Target, small ribosomal subunit protein uS7: MRKGSPKKRTLLPDPKYKDTLVTRFVNNLMKGGKKNLAYDIFYSAVDIVGDKTGESGLEVWKKALSNVFPSVEVKRRRVGGATLQVPIEVRPERRISLGIKWMLEQARLRGEKTMQERLAYEIIAASQGEGKSVKKKADMHKMAESNRAFSHFKI

Starting antibody Fv, with VH and VL each numbered sequentially: VH: EVQLVESGGGLVRPGRSLRLSCTVSGFSLSDLWISWVRQAPGKGLEWISFINIKELGGTKEYAASVKGRFTISRDDSKNIAYLQMNSLKTEDTAVYYCTRLQLSSGGFPGQLYMDVWGQGTTVTVSS VL: DIQMTQSPSSLSASVGDRVTITCRTSQDIFKYLAWYQQKPGKAPKLLIFDASTLQTGVPSRFSGSGSGTVFTLTISSLQPEDFAAYYCQQHWSAPYTFGQGTRLEIK

Modelled complex:
């Protein structure tokens, strides 16, 4: 019986911090199956965050992620021949996935020379409630709130 | 092509009631979001009400200036939308336009603009 | 209610001129601003929605720009038929308030 083999839904802790959230983040950072490179980028980014802030880089990263996690998003629905964007509540597992996705997307758009620097500065900004990742979450929440009355149509 | 034609305007004394009609042609009203906008003589435009489609609960919204006195409604089988105006005041004197609301490019039902306008019907409230 | 302020309130210009009308909002409305043209005795006509999207059939000399709280309508080369009143409207949320209008006059 193949019990104990890793699956997508069962993540092993990372080798350094022993934290499954780190593994989940690195899996989303990874491109082309380059797992070792993705870990090197993440660990280097956390080190930069620690050096720049004078705090635990890992704890700053966790705070940064929590500031990006959305509680609402919009979903396309077909109503009366039109396609509408309707606000829905985000399930807990999806909140984490969206927050990671948004942080990585915005980090990749930054202008610093290396990916570890891009990620580090996005983490620092997000930990302070600033930066484009937090803005993306805030804008999504404002849009969902302005359309709150439509969250129940066709119920 | 969608066309909107307002009717039912006229001269009425303060405190009285009037019902405006918006007749829709070239399309089914059941698929249209309808709004009313008014313009007092020599003044700017004022949005006053909208009603959405039945599939979205037929939700109605009103400007504060008319809330509690005006009622928007629709009869999809007749292709007519209505604005019932009660307790009319001299300040309600205006040209009343029926408009079609359209969704913004993102498809959000709360972000609506007015792409088709009727020619308007004049309401004069005077003693 | 979202307050809408247009400037200028009136404007005189000549055929061929470039004109700009500004609309300021009391809060962030993202891109959700529309512009309407109204000639005397006529219903308003939609020119632009979503700040910069030109309505079908509107001449390309009309353009819109802006986001957040400041928006502009530009007419690159005025034509005789462009002398009219212009209104901005926020379409972010009900009540869908209009600006007070800008009257564009010849000369």
């Amino acid at each position: 019986m193949r019990k104990g083999s890793p699956k997508k839904r069962t993540l092993l802790p990372d080798p350094k911090y022993k934290d499954t959230l780190v593994t989940r983040f690195v899996n989303n950072l990874m491109k082309g199956g380059k797992k070792n490179l993705a870990y090197d980028i993440f660990y280097s980014a956390v080190d930069i965050v620690g050096d720049k802030t004078g705090e635990s880089g890992l704890e700053v990263w966790k705070k940064a992620l929590s500031n990006v996690f959305p509680s609402v998003e919009v979903k396309r629905r077909r109503v009366g021949g039109a396609t509408l964007q309707v606000p829905i509540e985000v399930r807990p597992e999806r909140r984490i996935s969206l927050g990671i996705k948004w942080m990585l997307e915005q980090a990749r758009l930054r202008g610093e020379k290396t990916m570890q620097e891009r990620l580090a500065y996005e983490i620092i900004a997000a930990s302070q409630g600033e930066g484009k990742s937090v803005k993306k979450k805030a804008d999504m929440h404002k849009m969902a709130e302005s359309n709150r009355a439509f969250s129940h149509f066709k119920i | 092509e969608v066309q909107l034609v307002e009717s039912g305007g006229g001269l009425v004394r303060p405190g009285r009631s009037l019902r405006l009609s918006c007749t829709v042609s070239g399309f089914s009203l059941s698929d249209l979001w309808i709004s009313w906008v008014r313009q007092a003589p020599g003044k700017g435009l004022e949005w006053i009400s909208f009603i959405n489609i039945k599939e979205l609960g037929g939700t109605k919204e009103y400007a504060a200036s008319v809330k509690g006195r005006f009622t928007i409604s629709r009869d999809d089988s007749k292709n007519i939308a209505y604005l019932q105006m009660n307790s009319l005041k001299t300040e309600d004197t205006a040209v009343y336009y029926c408009t079609r609301l359209q969704l913004s490019s993102g498809g959000f039902p709360g972000q609506l603009y007015m792409d088709v306008w009727g020619q308007g019907t004049t309401v004069t409230v005077s003693s | 209610d979202i307050q809408m302020t247009q400037s200028p309130s009136s404007l005189s210009a000549s055929v061929g001129d470039r004109v700009t009308i500004t609309c300021r909002t009391s809060q962030d409305i993202f891109k959700y601003l529309a512009w309407y043209q109204q000639k005397p005795g006529k219903a308003p006509k939609l020119l632009i929605f979503d700040a910069s999207t030109l309505q079908t059939g509107v001449p390309s000399r009309f353009s819109g720009s802006g986001s957040g709280t400041v928006f502009t309508l530009t007419i690159s080369s005025l034509q005789p038929e462009d002398f009219a009143a212009y209104y901005c409207q926020q379409h972010w949320s009900a009540p869908y308030t209009f600006g007070q209008g800008t009257r564009l006059e010849i000369k």

The structures and binding effects described here were all computed, not measured.

## Mutant 1: VH N52L, VL W92F

VH N52 only grazed target F150, while VL W92 lay against target K142, M143 and S146. With N52L and W92F, the Fv was predicted to perform better than the starting design, and it became the current lead.

L52 now packed against F150, and F92 kept the tryptophan's partners. VL F30 also reached target M143, and VL D28 hydrogen-bonded to the target backbone at K142, though it sat near the like-charged D139. Leucine plausibly suited an aromatic neighbor better than a polar amide did, but neither change was tested alone.

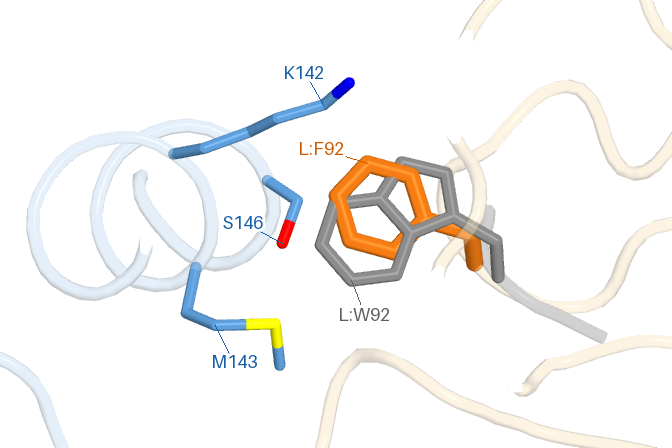
VL W92F beside target K142, M143 and S146, with the old side chain gray, the new one orange and the target residues blue. Dashes in these pictures mark polar contacts in a single prediction; the description keeps to bonds found in a majority of the models.

## Mutant 2: VH F50L, L56N

VH F50 had no consistent target contact, whereas VH L56 rested on target V79, L84 and F153. Swapping in F50L and L56N gave a weaker predicted binder than the current lead.

L50 just brushed target F150. N56 kept F153 and hydrogen-bonded to the backbone of target K154, but let go of V79 and L84, and VH Q111 lost its hold on target M143 and N147. New contacts elsewhere apparently did not make up for the lost hydrophobic packing.

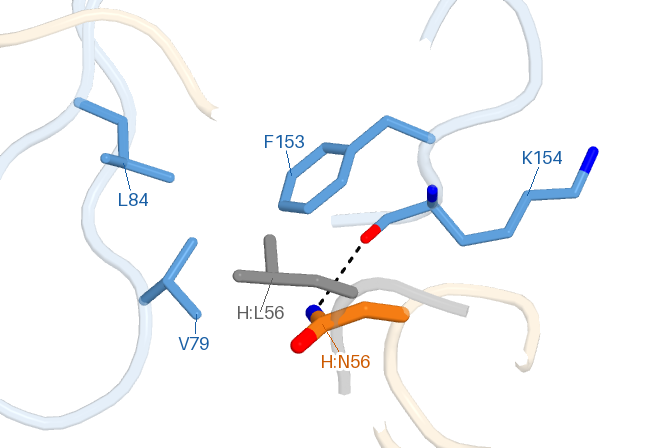
VH L56N with target V79, L84, F153 and K154.

## Mutant 3: VH F108V, G110R

In CDR-H3, F108 spanned target V74, Q85, M143 and N147, and the G110 backbone hydrogen-bonded to N147. Binding-wise, the F108V/G110R mutant was predicted to be severely impaired.

It could not be placed reliably on the target, so its contacts were unknown. Valine may have been too short to bridge the target's strand and helix residues, or arginine may have crowded the loop.

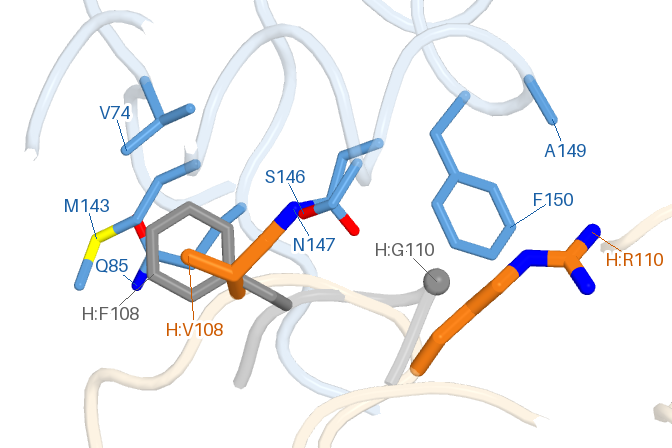
VH F108V and G110R near target V74, Q85, M143, N147 and F150.

## Mutant 4: VH P109S, VL F92Y

VH P109 sat against target F150 and F153, and VL F92 against target K142, M143 and S146. Together, P109S and F92Y made the Fv bind far worse in the prediction.

No trustworthy binding mode emerged. Serine would give up proline's rigidity and nonpolar ring, while tyrosine would add a hydroxyl needing a partner. Either could have been responsible.

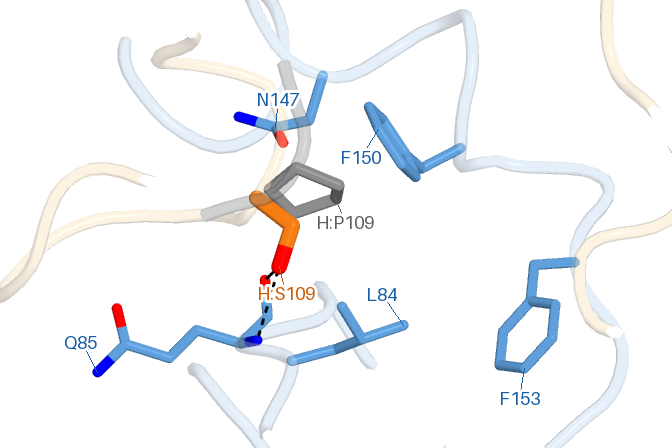
VH P109S with target N147, F150 and F153.

## Mutant 5: VH P109G, VL F30V

Besides VH P109 on the target's phenylalanines, this mutant altered VL F30, which covered target D139, K142 and M143. When P109G and F30V were introduced into the current lead, predicted binding declined sharply.

The complex was again too uncertain to read. Both changes removed nonpolar surface, and glycine probably loosened CDR-H3 as well.

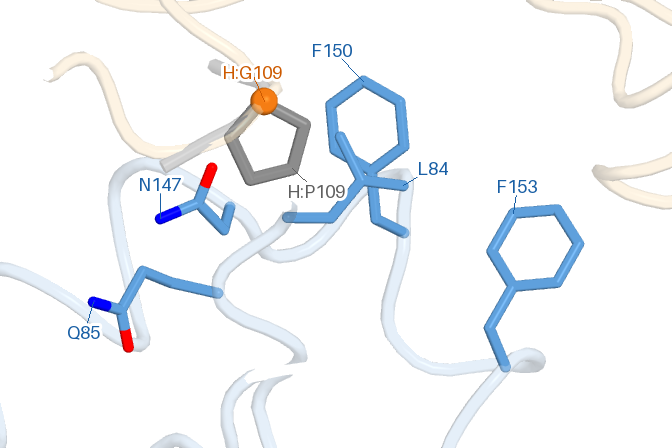
VH P109G with target N147, F150 and F153.

## Mutant 6: VH G110N, VL K31S

VH G110 met target N147 through its backbone, and VL K31 had no regular partner. Against the target, the G110N/K31S mutant was predicted to outperform the current lead, and it took over.

N110 kept the backbone bond, added a hydrogen bond to the backbone of target S146 and packed on F150. S31 stayed out of contact. That made the small polar side chain at VH 110 the likelier contributor, although an indirect effect of removing the lysine remained possible.

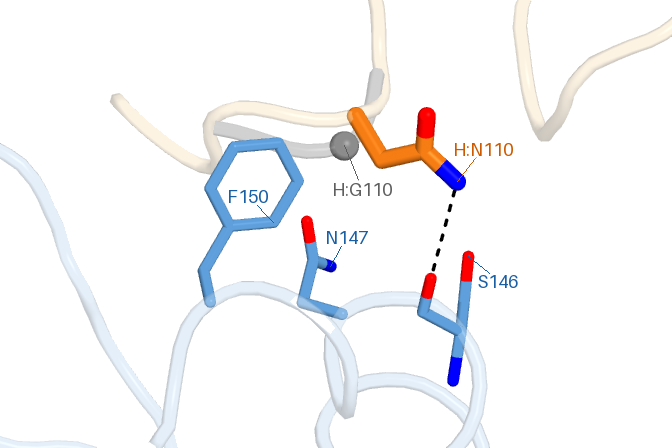
VH G110N with target S146, N147 and F150.

## Mutant 7: VH F108L, VL F30S

VH F108 contacted target V74, Q85, M143 and N147, and VL F30 contacted target D139, K142 and M143. Swapping in F108L and F30S left a much weaker binder, by prediction.

The Fv found no dependable position on the target. Removing both aromatic rings around M143 may have taken away too much packing at once.

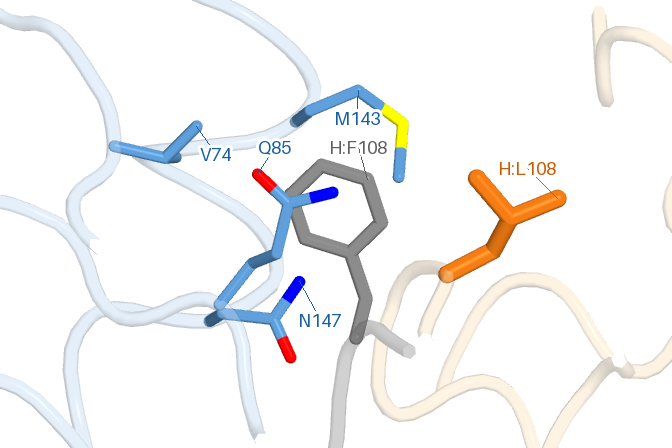
VH F108L, laid onto the earlier design's pose, with target V74, Q85, M143 and N147.

## Mutant 8: VH L52G, P109D

VH L52 and P109 both leaned on target F150, with P109 also touching N147. Predicted binding of the L52G/P109D mutant was heavily impaired.

Its placement was unresolved. Glycine would strip packing from F150, and aspartate would put a charge beside that ring, so both changes were plausible causes.

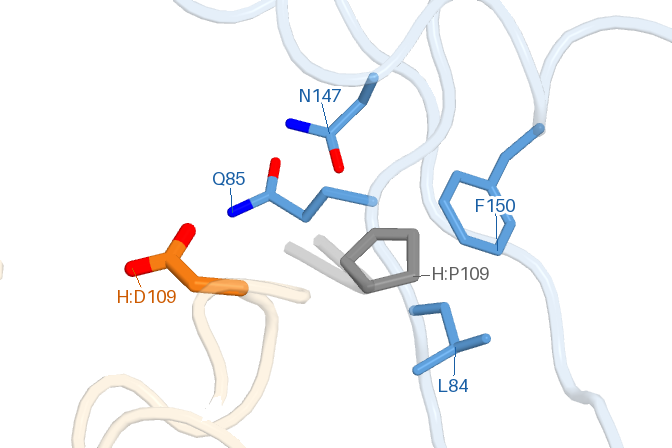
VH P109D, superimposed on the earlier design's pose, with target L84, Q85, N147 and F150.

## Mutant 9: VH G57D, G58Y, VL A94P

None of VH G57, VH G58 and VL A94 made lasting contact with the target. G57D, G58Y and A94P together made the Fv bind better in the model, and all were carried into the new lead.

D57 hydrogen-bonded to target H152 and packed against F153, extending the reach of CDR-H2. Histidine can donate a hydrogen bond to a carboxylate, which offered a reasonable explanation. Y58 and P94 remained off the target but might have helped by shaping their loops.

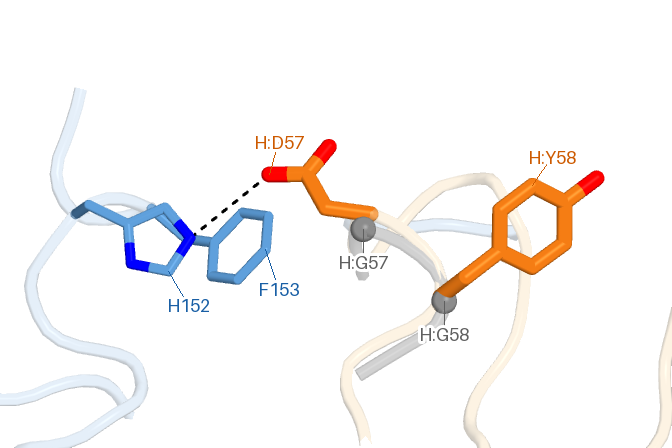
VH G57D and G58Y near target H152 and F153.

## Mutant 10: VL F30V, F92W

VL F30 lay along target D139, K142 and M143, and VL F92 along K142, M143 and S146. With F30V and F92W introduced, computed binding declined from the current lead.

W92 kept its neighbors and added a backbone hydrogen bond to S146, but V30 reached only K142. VH D57 also lost its bond to target H152. Reduced coverage of the helix by valine was the most direct explanation, though tryptophan could have contributed.

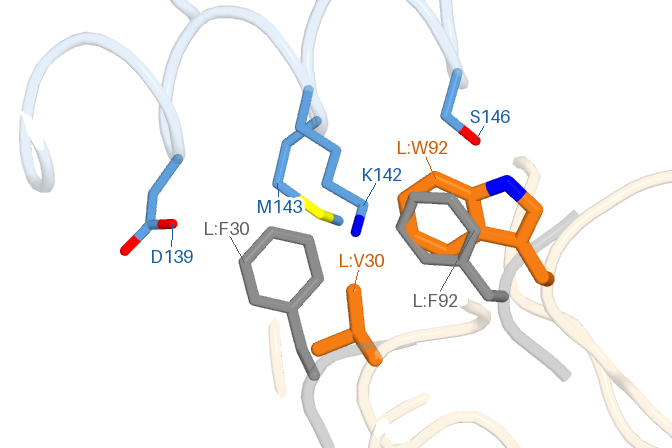
VL F92W and F30V with target D139, K142, M143 and S146.

## Mutant 11: VH E55D, N110P

VH E55 touched target G80, while VH N110 hydrogen-bonded to target S146 and N147 and packed on F150. The E55D/N110P mutant was predicted to perform far worse than the current lead.

D55 still touched G80. P110 stayed against its neighbors but made no hydrogen bonds, consistent with proline lacking both a backbone NH and a polar side chain. The Fv also seemed to shift: VH T59 and E61 gained contacts around target A149, while VH L56, L103 and G106 lost theirs with target F153, L84 and Q85, respectively.

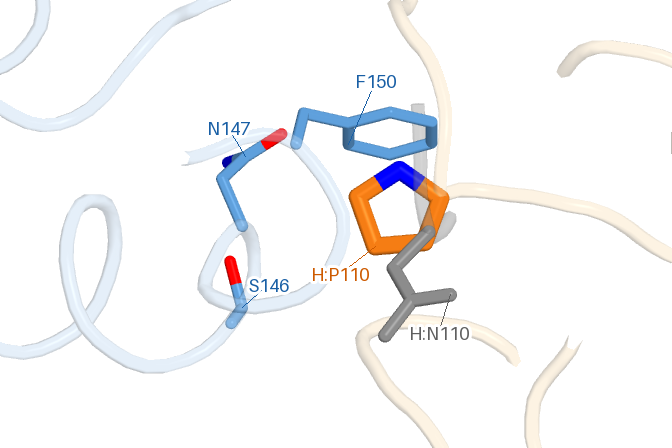
VH N110P with target S146, N147 and F150.

## Mutant 12: VH L56V, VL F30L

VH L56 bridged target V79, L84 and F153, and VL F30 covered target D139, K142 and M143. Swapping in L56V and F30L produced a weaker predicted binder.

L30 retained the phenylalanine's partners, whereas V56 kept only F153, although VH E55 picked up V79. Asparagine at VH 56 had lost the same contacts, suggesting that this spot needed leucine's reach as well as its nonpolar character.

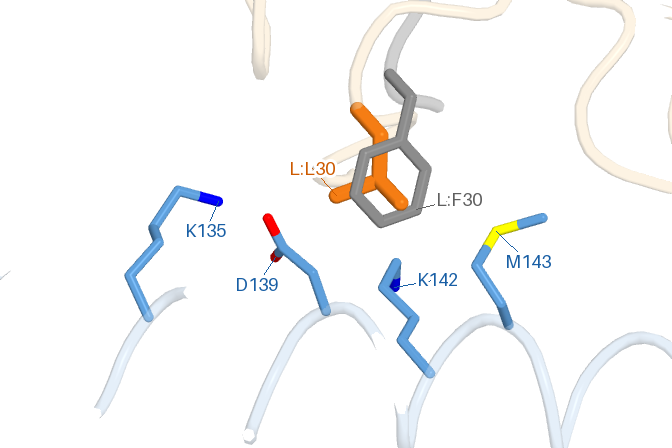
VL F30L with target K135, D139, K142 and M143.

## Mutant 13: VH Q111Y, VL Y32M

VH Q111 hydrogen-bonded to target S146 and N147, and both it and VL Y32 packed against target M143. In binding terms, the Q111Y/Y32M mutant was predicted to be greatly impaired.

Y111 kept only a bond to S146, and M32 came away from the target. VL F92 lost M143 too, and the bonds from VH D57 to target H152 and VH G106 to target Q85 disappeared. Uncovering M143 and losing glutamine's compact donor and acceptor probably both mattered.

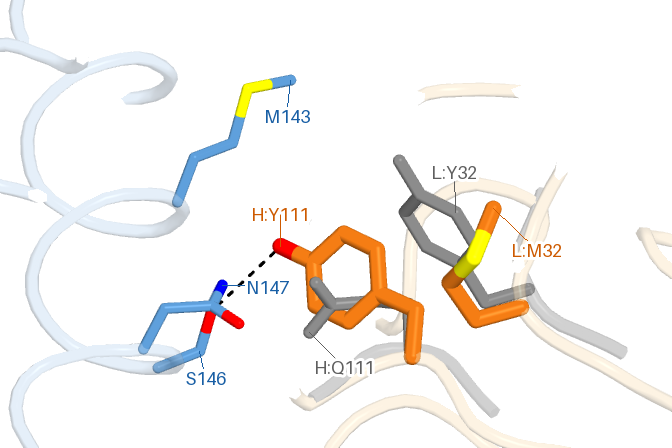
VH Q111Y and VL Y32M with target M143, S146 and N147.

## Mutant 14: VH G107R, P109W, VL F92Y

VH G107 paired backbone to backbone with target Q85, VH P109 touched target N147 and F150, and VL F92 touched target K142, M143 and S146. G107R, P109W and F92Y made modelled binding far worse.

No credible complex was obtained. Bulky side chains may have distorted a closely fitted CDR-H3, but the effect of F92Y could not be separated out.

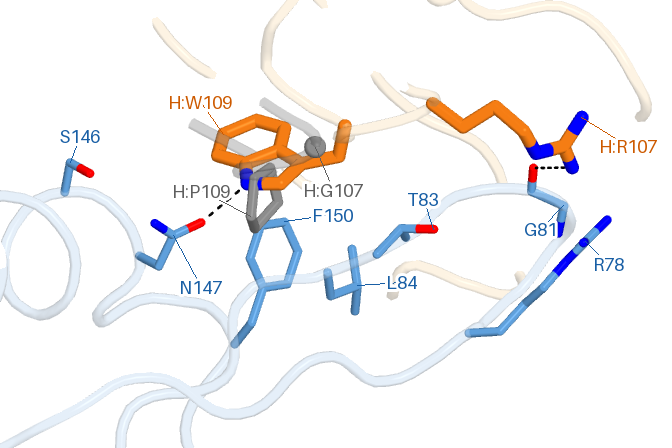
VH P109W and G107R near target T83, L84, N147 and F150.

## Mutant 15: VH D57G, F108L

VH D57 engaged target H152 and F153, and VH F108 spanned target V74, Q85, M143 and N147. When D57G and F108L went into the current lead, predicted binding fell steeply.

G57 lost the H152 bond and only skimmed F153, and VH N110 left target F150, although VL D28 gained a salt bridge to target K135. L108 kept the same partners, perhaps filling the space less well than a ring. The contacts did not fully explain so large a drop.

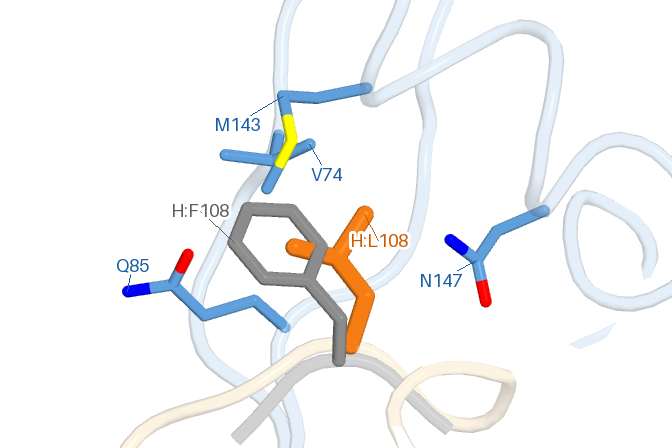
VH F108L with target V74, Q85, M143 and N147.

## The final design and what uS7 favored

The best design overall was mutant 9, carrying VH N52L, G57D, G58Y and G110N with VL K31S, W92F and A94P. It was predicted to bind far better than the start, with moderate confidence in the modelled interface.

Final sequence: VH: EVQLVESGGGLVRPGRSLRLSCTVSGFSLSDLWISWVRQAPGKGLEWISFILIKELDYTKEYAASVKGRFTISRDDSKNIAYLQMNSLKTEDTAVYYCTRLQLSSGGFPNQLYMDVWGQGTTVTVSS VL: DIQMTQSPSSLSASVGDRVTITCRTSQDIFSYLAWYQQKPGKAPKLLIFDASTLQTGVPSRFSGSGSGTVFTLTISSLQPEDFAAYYCQQHFSPPYTFGQGTRLEIK

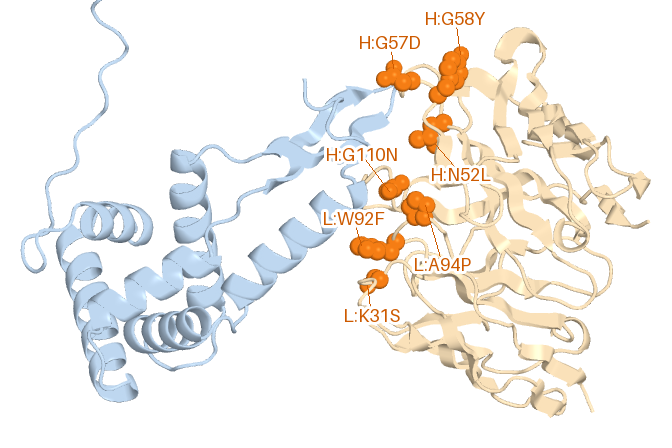
The final complex, with the target pale blue, the binder pale orange and side chains that differ from the start as orange spheres.

Because changes always came in groups, the preferences at single positions were inferences. The predictions favored a CDR-H3 with VH G106 and G107 bonding through their backbones to target Q85, VH L103 on target L84, an aromatic F108 bridging strand and helix, and a rigid P109 against target F150. Small or medium amides, VH N110 and Q111, suited target S146 and N147.

In CDR-H2, they favored leucine at VH 52 against target F150, leucine at VH 56 across target V79, L84 and F153, and an acceptor such as VH D57 for target H152. The target helix around K142 and M143 was best covered by the rings of VL F30, Y32 and F92.

The predictions argued against shrinking those rings or VH F108 and L56, replacing VH P109 with anything tried, adding bulk at VH 107, 110 or 111, and trading the hydrogen bonds of VH N110 for proline.